Single replacements in a minibinder against a Zn-ribbon domain protein

The target is a DUF2116 family Zn-ribbon domain-containing protein from Pedobacter, and the binder is a minibinder of 74 residues.

Target sequence: MSQINPENQKKCTFCSKILHGRSDQRFCNDTCRNTYNRHKRTAEKIKEHVNTPEIFRIIKKNYEILKKGRERPLDDNETIFTNTIDIMAQGFNPKFFTSITKDKSGMQWYCVFEMGFSIGDEYIYIKDFPEQGEV

Starting binder, the first template: MSIPERLRRAAREGRREFPDDEYSQEAAEDVVAFLRRNPGAPLKAARSLLKLYYNSYRDPDDREVVRRLLEVLQ

Predicted structure:
Amino acid sequence: MSQINPENQKKCTFCSKILHGRSDQRFCNDTCRNTYNRHKRTAEKIKEHVNTPEIFRIIKKNYEILKKGRERPLDDNETIFTNTIDIMAQGFNPKFFTSITKDKSGMQWYCVFEMGFSIGDEYIYIKDFPEQGEV
Amino acid sequence: MSIPERLRRAAREGRREFPDDEYSQEAAEDVVAFLRRNPGAPLKAARSLLKLYYNSYRDPDDREVVRRLLEVLQ
Repeated sequence: MSQINPENQKKCTFCSKILHGRSDQRFCNDTCRNTYNRHKRTAEKIKEHVNTPEIFRIIKKNYEILKKGRERPLDDNETIFTNTIDIMAQGFNPKFFTSITKDKSGMQWYCVFEMGFSIGDEYIYIKDFPEQGEV
Repeated sequence: MSIPERLRRAAREGRREFPDDEYSQEAAEDVVAFLRRNPGAPLKAARSLLKLYYNSYRDPDDREVVRRLLEVLQ
């Protein structure tokens, strides 16, 4: 079995799956190509970055993951936790968030709207900052 | 005797030694509240949270008080 796959394997321009076709292929299929081209045309029309729609989708998924299993907002200074491995398996992407804040103890939190997270070794901690969800 | 009481005692002793140390006092109360909110949590979850506080501080007095709190959780 060869392990000589190059670092820069050809990937679908939209979904990033590895392509195994012609050297000029840029997309898995017509759906990926059409979706990418639609987003690009929209971005050019309204003068926004081509990745804006995808980044918003990631942020919305992050919010859904953090909110999952919660009946209500956390009270002031209430902190909960879960296993980092479990949340990452759900597709949580900590690269994208909406703001950064510090709590009264000086600890920094990354916020997806009102829900702040902080990642430790084995656990992710979650705390709410309602003001971070306001405009 | 209890972990929350030992944490509060260590924080009070740190306050006497470093009276202007605000962050570590808040961290102690936050960890006590964490243990109360998450009664089934393994002690290492509380310790890991406290390590995040420790790593956030630059002031050596705050760091020293939090280091003493970490010892309570060992």

Every structure and every binding effect described here is a computed estimate, not a measurement, and would need experiments to confirm it.

The first mutant carries R37→E, in helix 2 of the binder. Once this replacement is in the sequence, affinity is predicted to be much lower. In the template, R37 lies against the target's E78 and I80 and forms a salt bridge with E78. With E37 the model gives no binding pose that can be trusted, so its new contacts cannot be described. A likely reason is charge: glutamate would set a negative group near the negative E78. The template stays as it was.

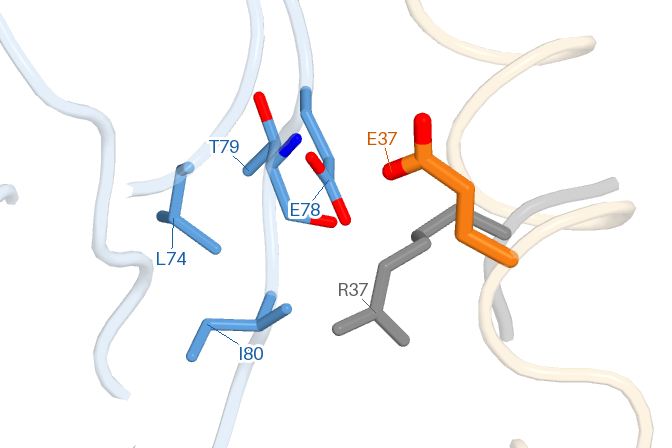
R37→E, with the old side chain in gray, the new one in orange, and the target's L74, E78, T79 and I80 in blue; the mutant is laid onto the earlier pose. Throughout, dashed lines are the polar contacts of just the one model drawn; only those that persist from model to model count as bonds in the text.

The next mutant has Y23→F, also in helix 2. The replacement likely leaves complex formation unaffected, according to the prediction. Y23 rests on the target's S105 and G106, and F23 does the same. Only the hydroxyl is gone, and it made no hydrogen bond to the target in the model, so its loss plausibly costs little. Y23 is kept.

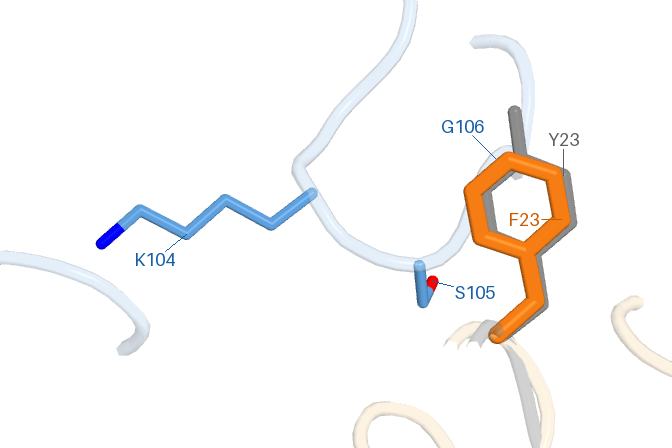
Y23→F beside the target's K104, S105 and G106.

L49→S falls in helix 3. Binding was evaluated computationally for this mutant, and the replacement is expected to hurt it badly. L49 packs against the target's M107 and Y125, while its backbone hydrogen-bonds to Y125. S49 keeps the backbone bond and some contact with Y125 but loses M107. Y57 of the binder gains contact with S105, which evidently does not compensate. The small, polar serine probably fills this greasy site poorly. L49 remains in the template.

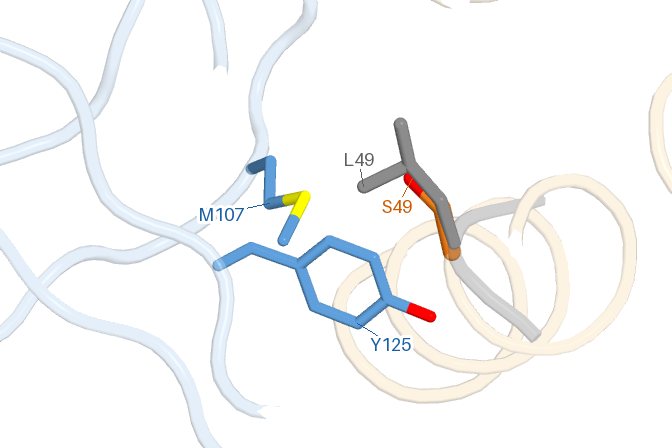
L49→S beside the target's M107 and Y125.

At position 26, in helix 2, the mutant carries E26→D. Its modelled grip on the target is no tighter or looser than before. E26 touches the target's K104 and S105. The shorter D26 no longer reaches K104, though its backbone now hydrogen-bonds to S105, and Y57 gains contact with G106. The loss and the gains may roughly cancel. The template keeps E26.

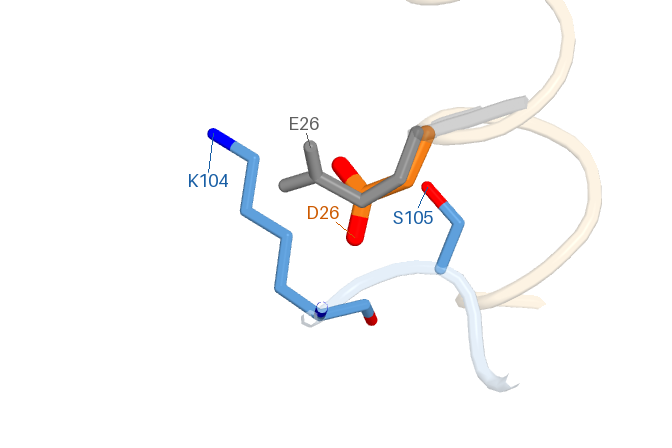
E26→D beside the target's K104 and S105.

The same position is then given an amide, E26→N. This mutant is a keeper, predicted to bind the target better. The side chain of N26 hydrogen-bonds to the backbone of K104, while the residue still touches K104 and S105. The backbones of N26 and its neighbor A27 also hydrogen-bond to S105. Neither acid tried here makes that side-chain bond, so the neutral amide may suit this polar stretch better than a carboxylate. N26 enters the template.

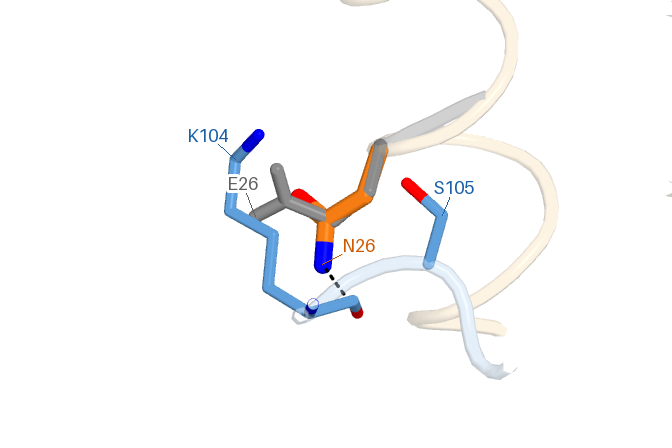
E26→N beside the target's K104 and S105.

S56→A is placed near the end of helix 3. Once it is in the sequence, affinity is expected to be unchanged. S56 only grazes the target's G106 and M107, and A56 only grazes G106. Removing a hydroxyl from so slight a contact plausibly matters little. S56 stays.

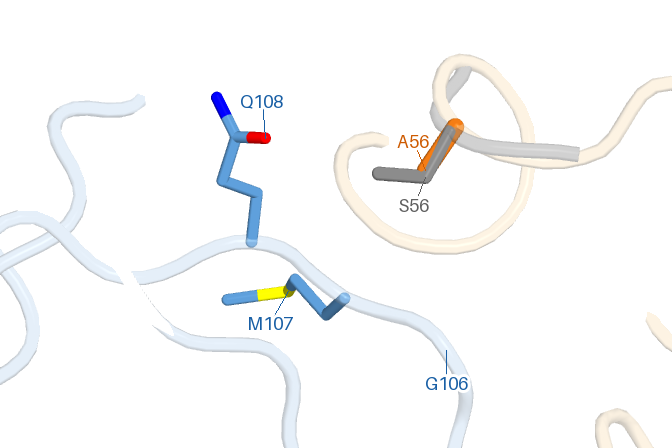
S56→A beside the target's G106, M107 and Q108.

Position 49 in helix 3 comes up again, now with L49→F. The replacement likely favors complex formation, by the model's estimate. F49 holds on to M107 and Y125, including the backbone hydrogen bond to Y125, and adds contact with T79 and W109. Elsewhere, D30 gains a hydrogen bond to N77, S48 one to the backbone of D121, and K51 a salt bridge with D121. In exchange, N26 loses its contact with K104, and the backbone bonds from N26 and A27 to S105 disappear. The larger aromatic ring probably covers more of the hydrophobic surface. F49 joins N26 in the template.

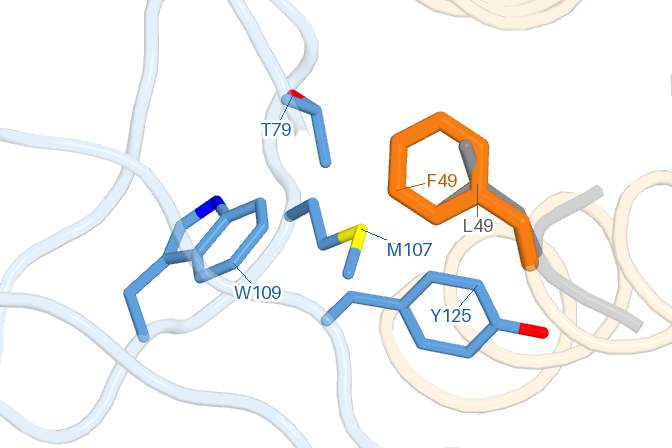
L49→F beside the target's T79, M107, W109 and Y125.

Y53→L, in helix 3, is made on this updated template. Binding was evaluated by prediction, and the replacement is expected to hurt it. Both Y53 and L53 pack against the target's S105 and M107, so the direct contacts look alike. Three others vanish: the hydrogen bonds from D30 to N77 and from S48 to the backbone of D121, and the salt bridge from K51 to D121. N26 regains K104. Leucine lacks the aromatic ring, which may be what this site misses. Y53 is retained.

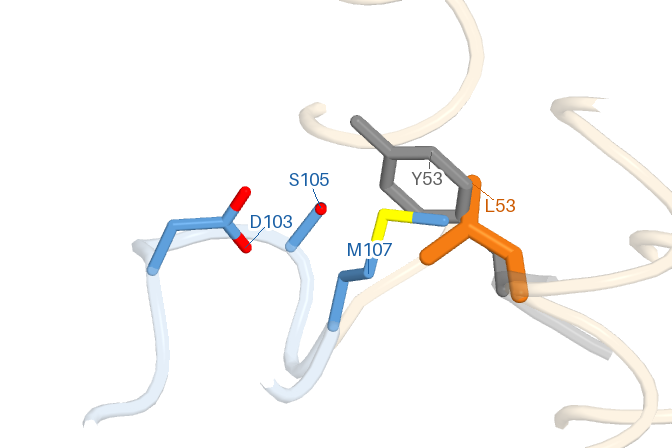
Y53→L beside the target's D103, S105 and M107.

S56→A is tried once more, now with N26 and F49 present. The mutant's computed grip is again no tighter or looser than the template's. S56 grazes G106, M107 and Q108, whereas A56 grazes only G106; R37 also gains contact with I80. The position still seems too marginal for a hydroxyl to count. S56 stays.

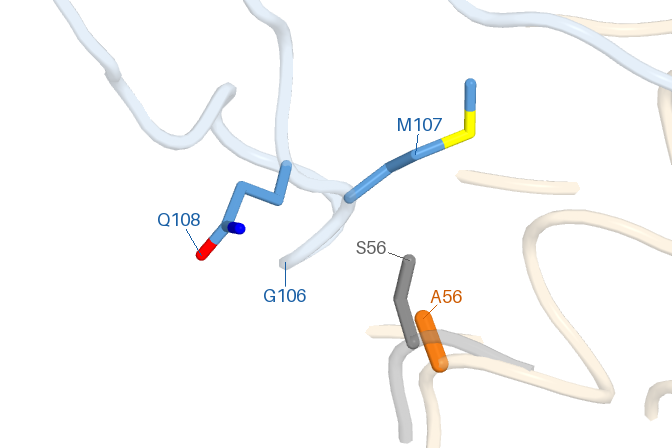
S56→A, on the newer template, beside the target's G106, M107 and Q108.

A41→V lies in the loop between helices 2 and 3. The mutant is dropped, as it is predicted to bind the target far worse. A41 packs against the target's F81, and so does V41, so the contacts themselves do not account for the loss. The extra bulk of valine may be hard to accommodate in this loop, but that is only an inference. A41 remains.

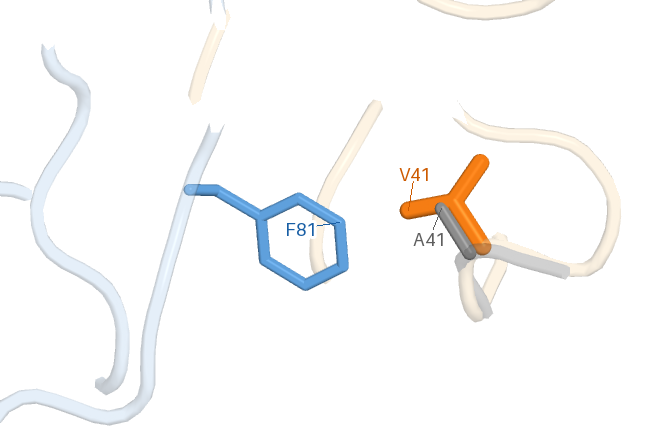
A41→V beside the target's F81.

D62→A sits in helix 4, away from the target. Once this replacement is made, affinity is expected to be about the same. Neither D62 nor A62 has a steady contact with the target. Small shifts appear elsewhere: N26 touches K104, while L52 loses S118 and Y57 loses G106. With no direct role at the interface, the side chain's charge probably matters little to binding. D62 is left in place.

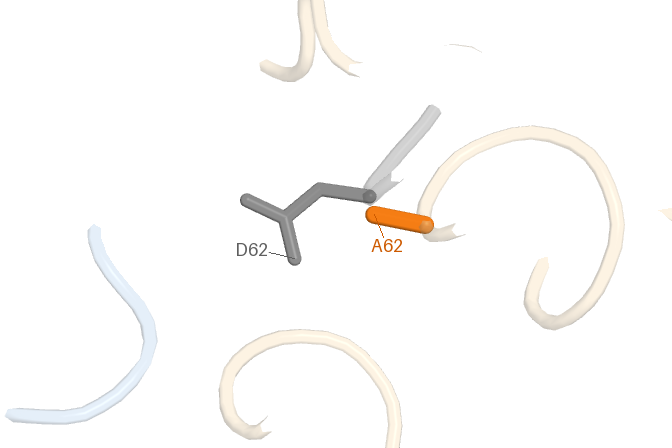
D62→A, with no target residue close enough to be drawn.

F34→L returns to helix 2. The replacement likely disfavors complex formation, on the model's estimate. F34 packs against the target's T79, F81 and Y125, but L34 reaches only T79 and Y125. The hydrogen bond from D30 to N77 is lost too, although R37 gains contact with I80. Leucine, without a ring, probably covers this partly aromatic patch less fully. F34 is kept.

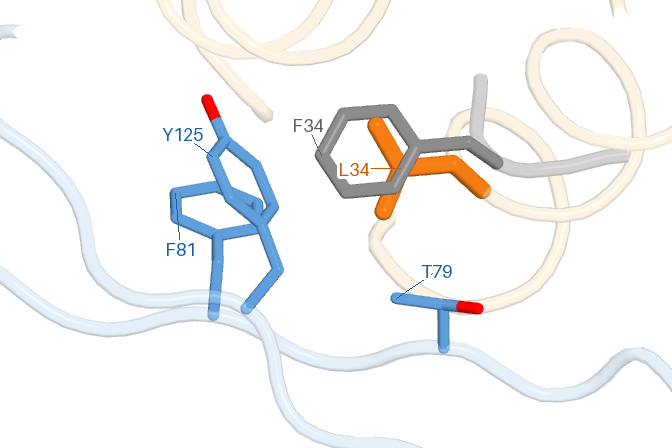
F34→L beside the target's T79, F81 and Y125.

D30→M, also in helix 2, exchanges a charge for a greasy side chain. Binding was evaluated by computation, and the replacement is predicted neither to help nor to hurt. D30 hydrogen-bonds to N77 and S105 but lies near the like-charged D103. M30 gives up those bonds and packs against K127 instead. Y53 gains a hydrogen bond and contact with D103, and R37 touches I80, while F49 loses M107, L52 loses S118 and Y57 loses G106. Losing the bonds may be offset by relieving the repulsion. D30 stays.

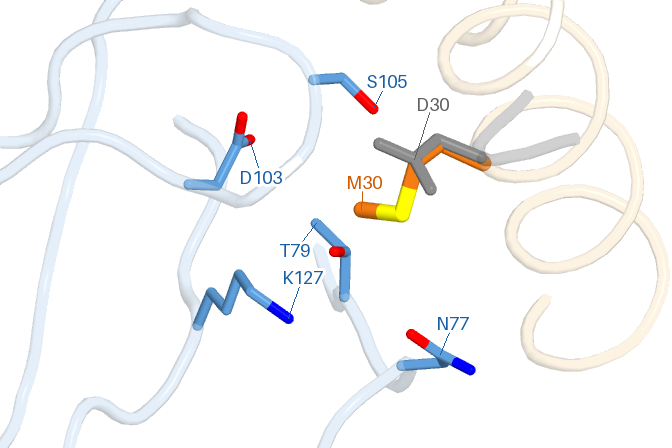
D30→M beside the target's N77, T79, D103, S105 and K127.

A45→I occupies helix 3. This mutant's grip on the target is predicted to be much looser than before. I45 retains every direct contact of A45: packing on F81 and Y123, and the backbone hydrogen bond to Y125. Around it, however, K44 loses its salt bridge with E122 and its contact with Y123, and S48 loses its bond to the backbone of D121. New bonds from the backbone of N26 to S105 and from R37 to D75 do not make up for this. The larger side chain may be crowding a tight spot. A45 remains.

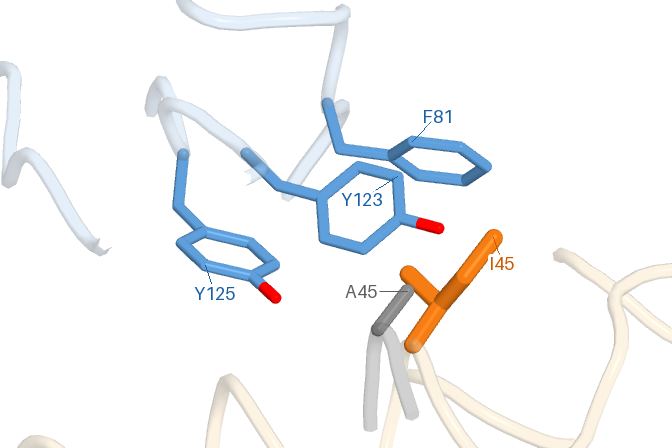
A45→I beside the target's F81, Y123 and Y125.

Y53→W tests a larger aromatic residue in helix 3. The mutant is dropped, with weaker binding predicted. W53 still packs against S105 and M107 and even adds a hydrogen bond to S105, and R37 gains I80. The contacts therefore do not explain the result; tryptophan's greater size may be a poor fit. Y53 stays.

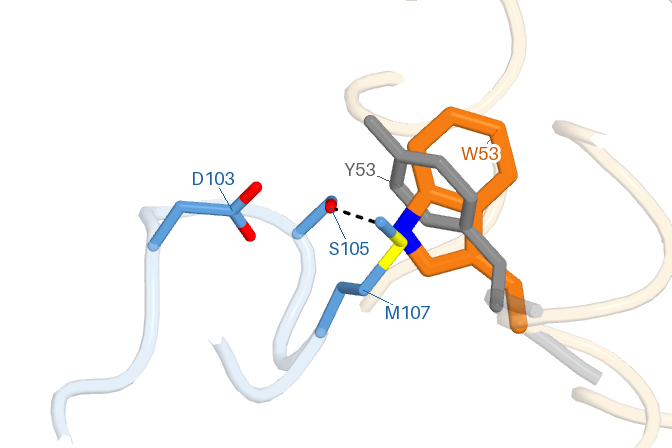
Y53→W beside the target's D103, S105 and M107.

F49→W makes a similar enlargement at position 49. Once it is in the sequence, affinity is expected to be much lower. W49 keeps T79, M107 and Y125, with the backbone bond to Y125, but loses W109. The backbones of N26 and A27 regain their bonds to S105, and R37 gains a salt bridge with D75, without rescuing the mutant. The bulkier ring system is probably too large for the space that phenylalanine fills. F49 is kept.

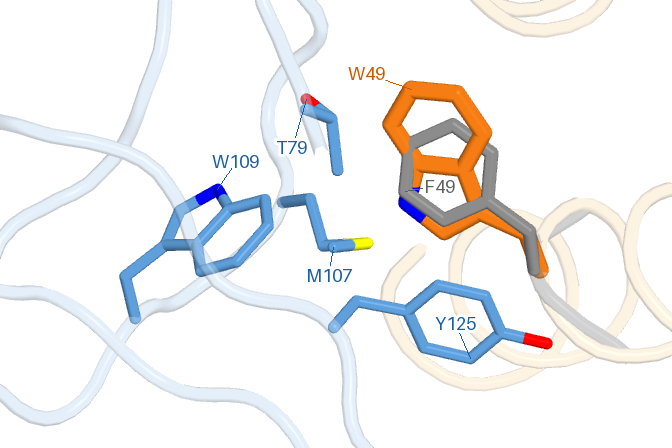
F49→W beside the target's T79, M107, W109 and Y125.

F34→Y adds a single hydroxyl in helix 2. The replacement likely disfavors complex formation, and by a large margin in the prediction. Y34 packs on the same T79, F81 and Y125, yet the hydrogen bond from D30 to N77 and the salt bridge from K51 to D121 are both lost. A polar hydroxyl may be unwelcome in this largely hydrophobic contact. F34 stays.

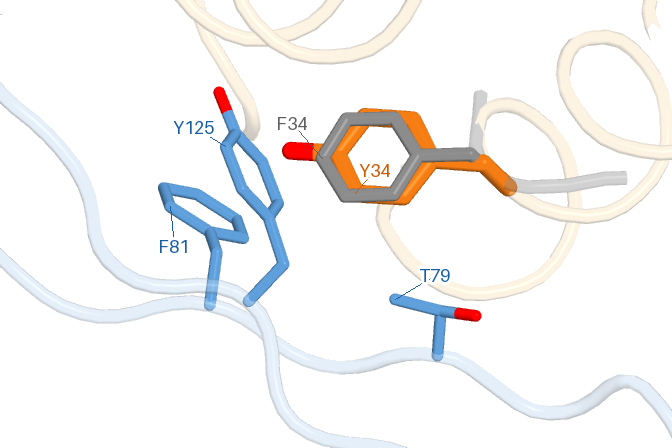
F34→Y beside the target's T79, F81 and Y125.

P42→E is in the loop leading into helix 3. Binding was evaluated in the model, and the replacement is expected to hurt it. P42 packs against the target's F81; E42 loses that contact and only brushes Y123. A charged side chain is probably a poor partner for a phenylalanine ring. P42 is kept.

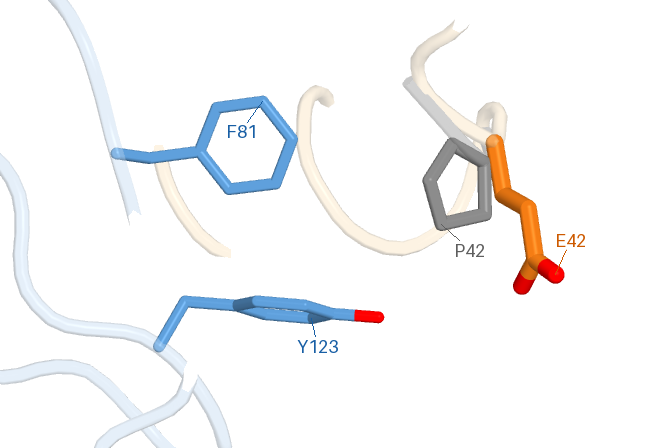
P42→E beside the target's F81 and Y123.

The best design is therefore the starting binder with E26→N + L49→F, and it is predicted to bind better than the start.

Final binder: MSIPERLRRAAREGRREFPDDEYSQNAAEDVVAFLRRNPGAPLKAARSFLKLYYNSYRDPDDREVVRRLLEVLQ

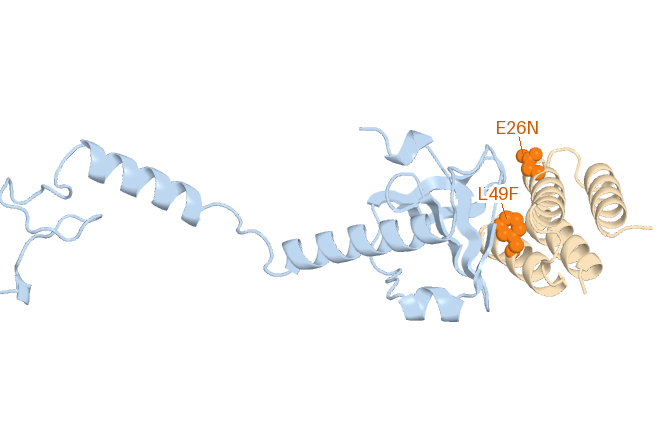
The whole final complex, with the target in pale blue, the binder in pale orange, and the replaced side chains N26 and F49 as orange spheres.

What this target appears to want is a snug, mostly hydrophobic core with polar contacts around it. The predictions favor phenylalanine at position 49, against T79, M107, W109 and Y125: leucine is weaker, and serine and tryptophan are much weaker. They favor phenylalanine at 34 as well, where neither leucine nor tyrosine is an adequate substitute, and tyrosine at 53 over leucine or tryptophan. Alanine is favored at 41 and 45, where the one larger residue tried at each is costly, and proline at 42 over glutamate, facing F81.

At the rim, the predictions favor asparagine at 26, beside K104 and S105, over either acid, and a positive charge at 37, opposite E78. Positions 23, 30, 56 and 62 tolerate the replacements tried, so they offer freedom rather than gain. K44, S48 and K51 make modelled polar contacts with the 121–125 stretch of the target, but none was itself replaced, so their worth remains open. The things to avoid are a negative charge at 37, a polar group at 34 or 49, and added bulk where the fit already seems close.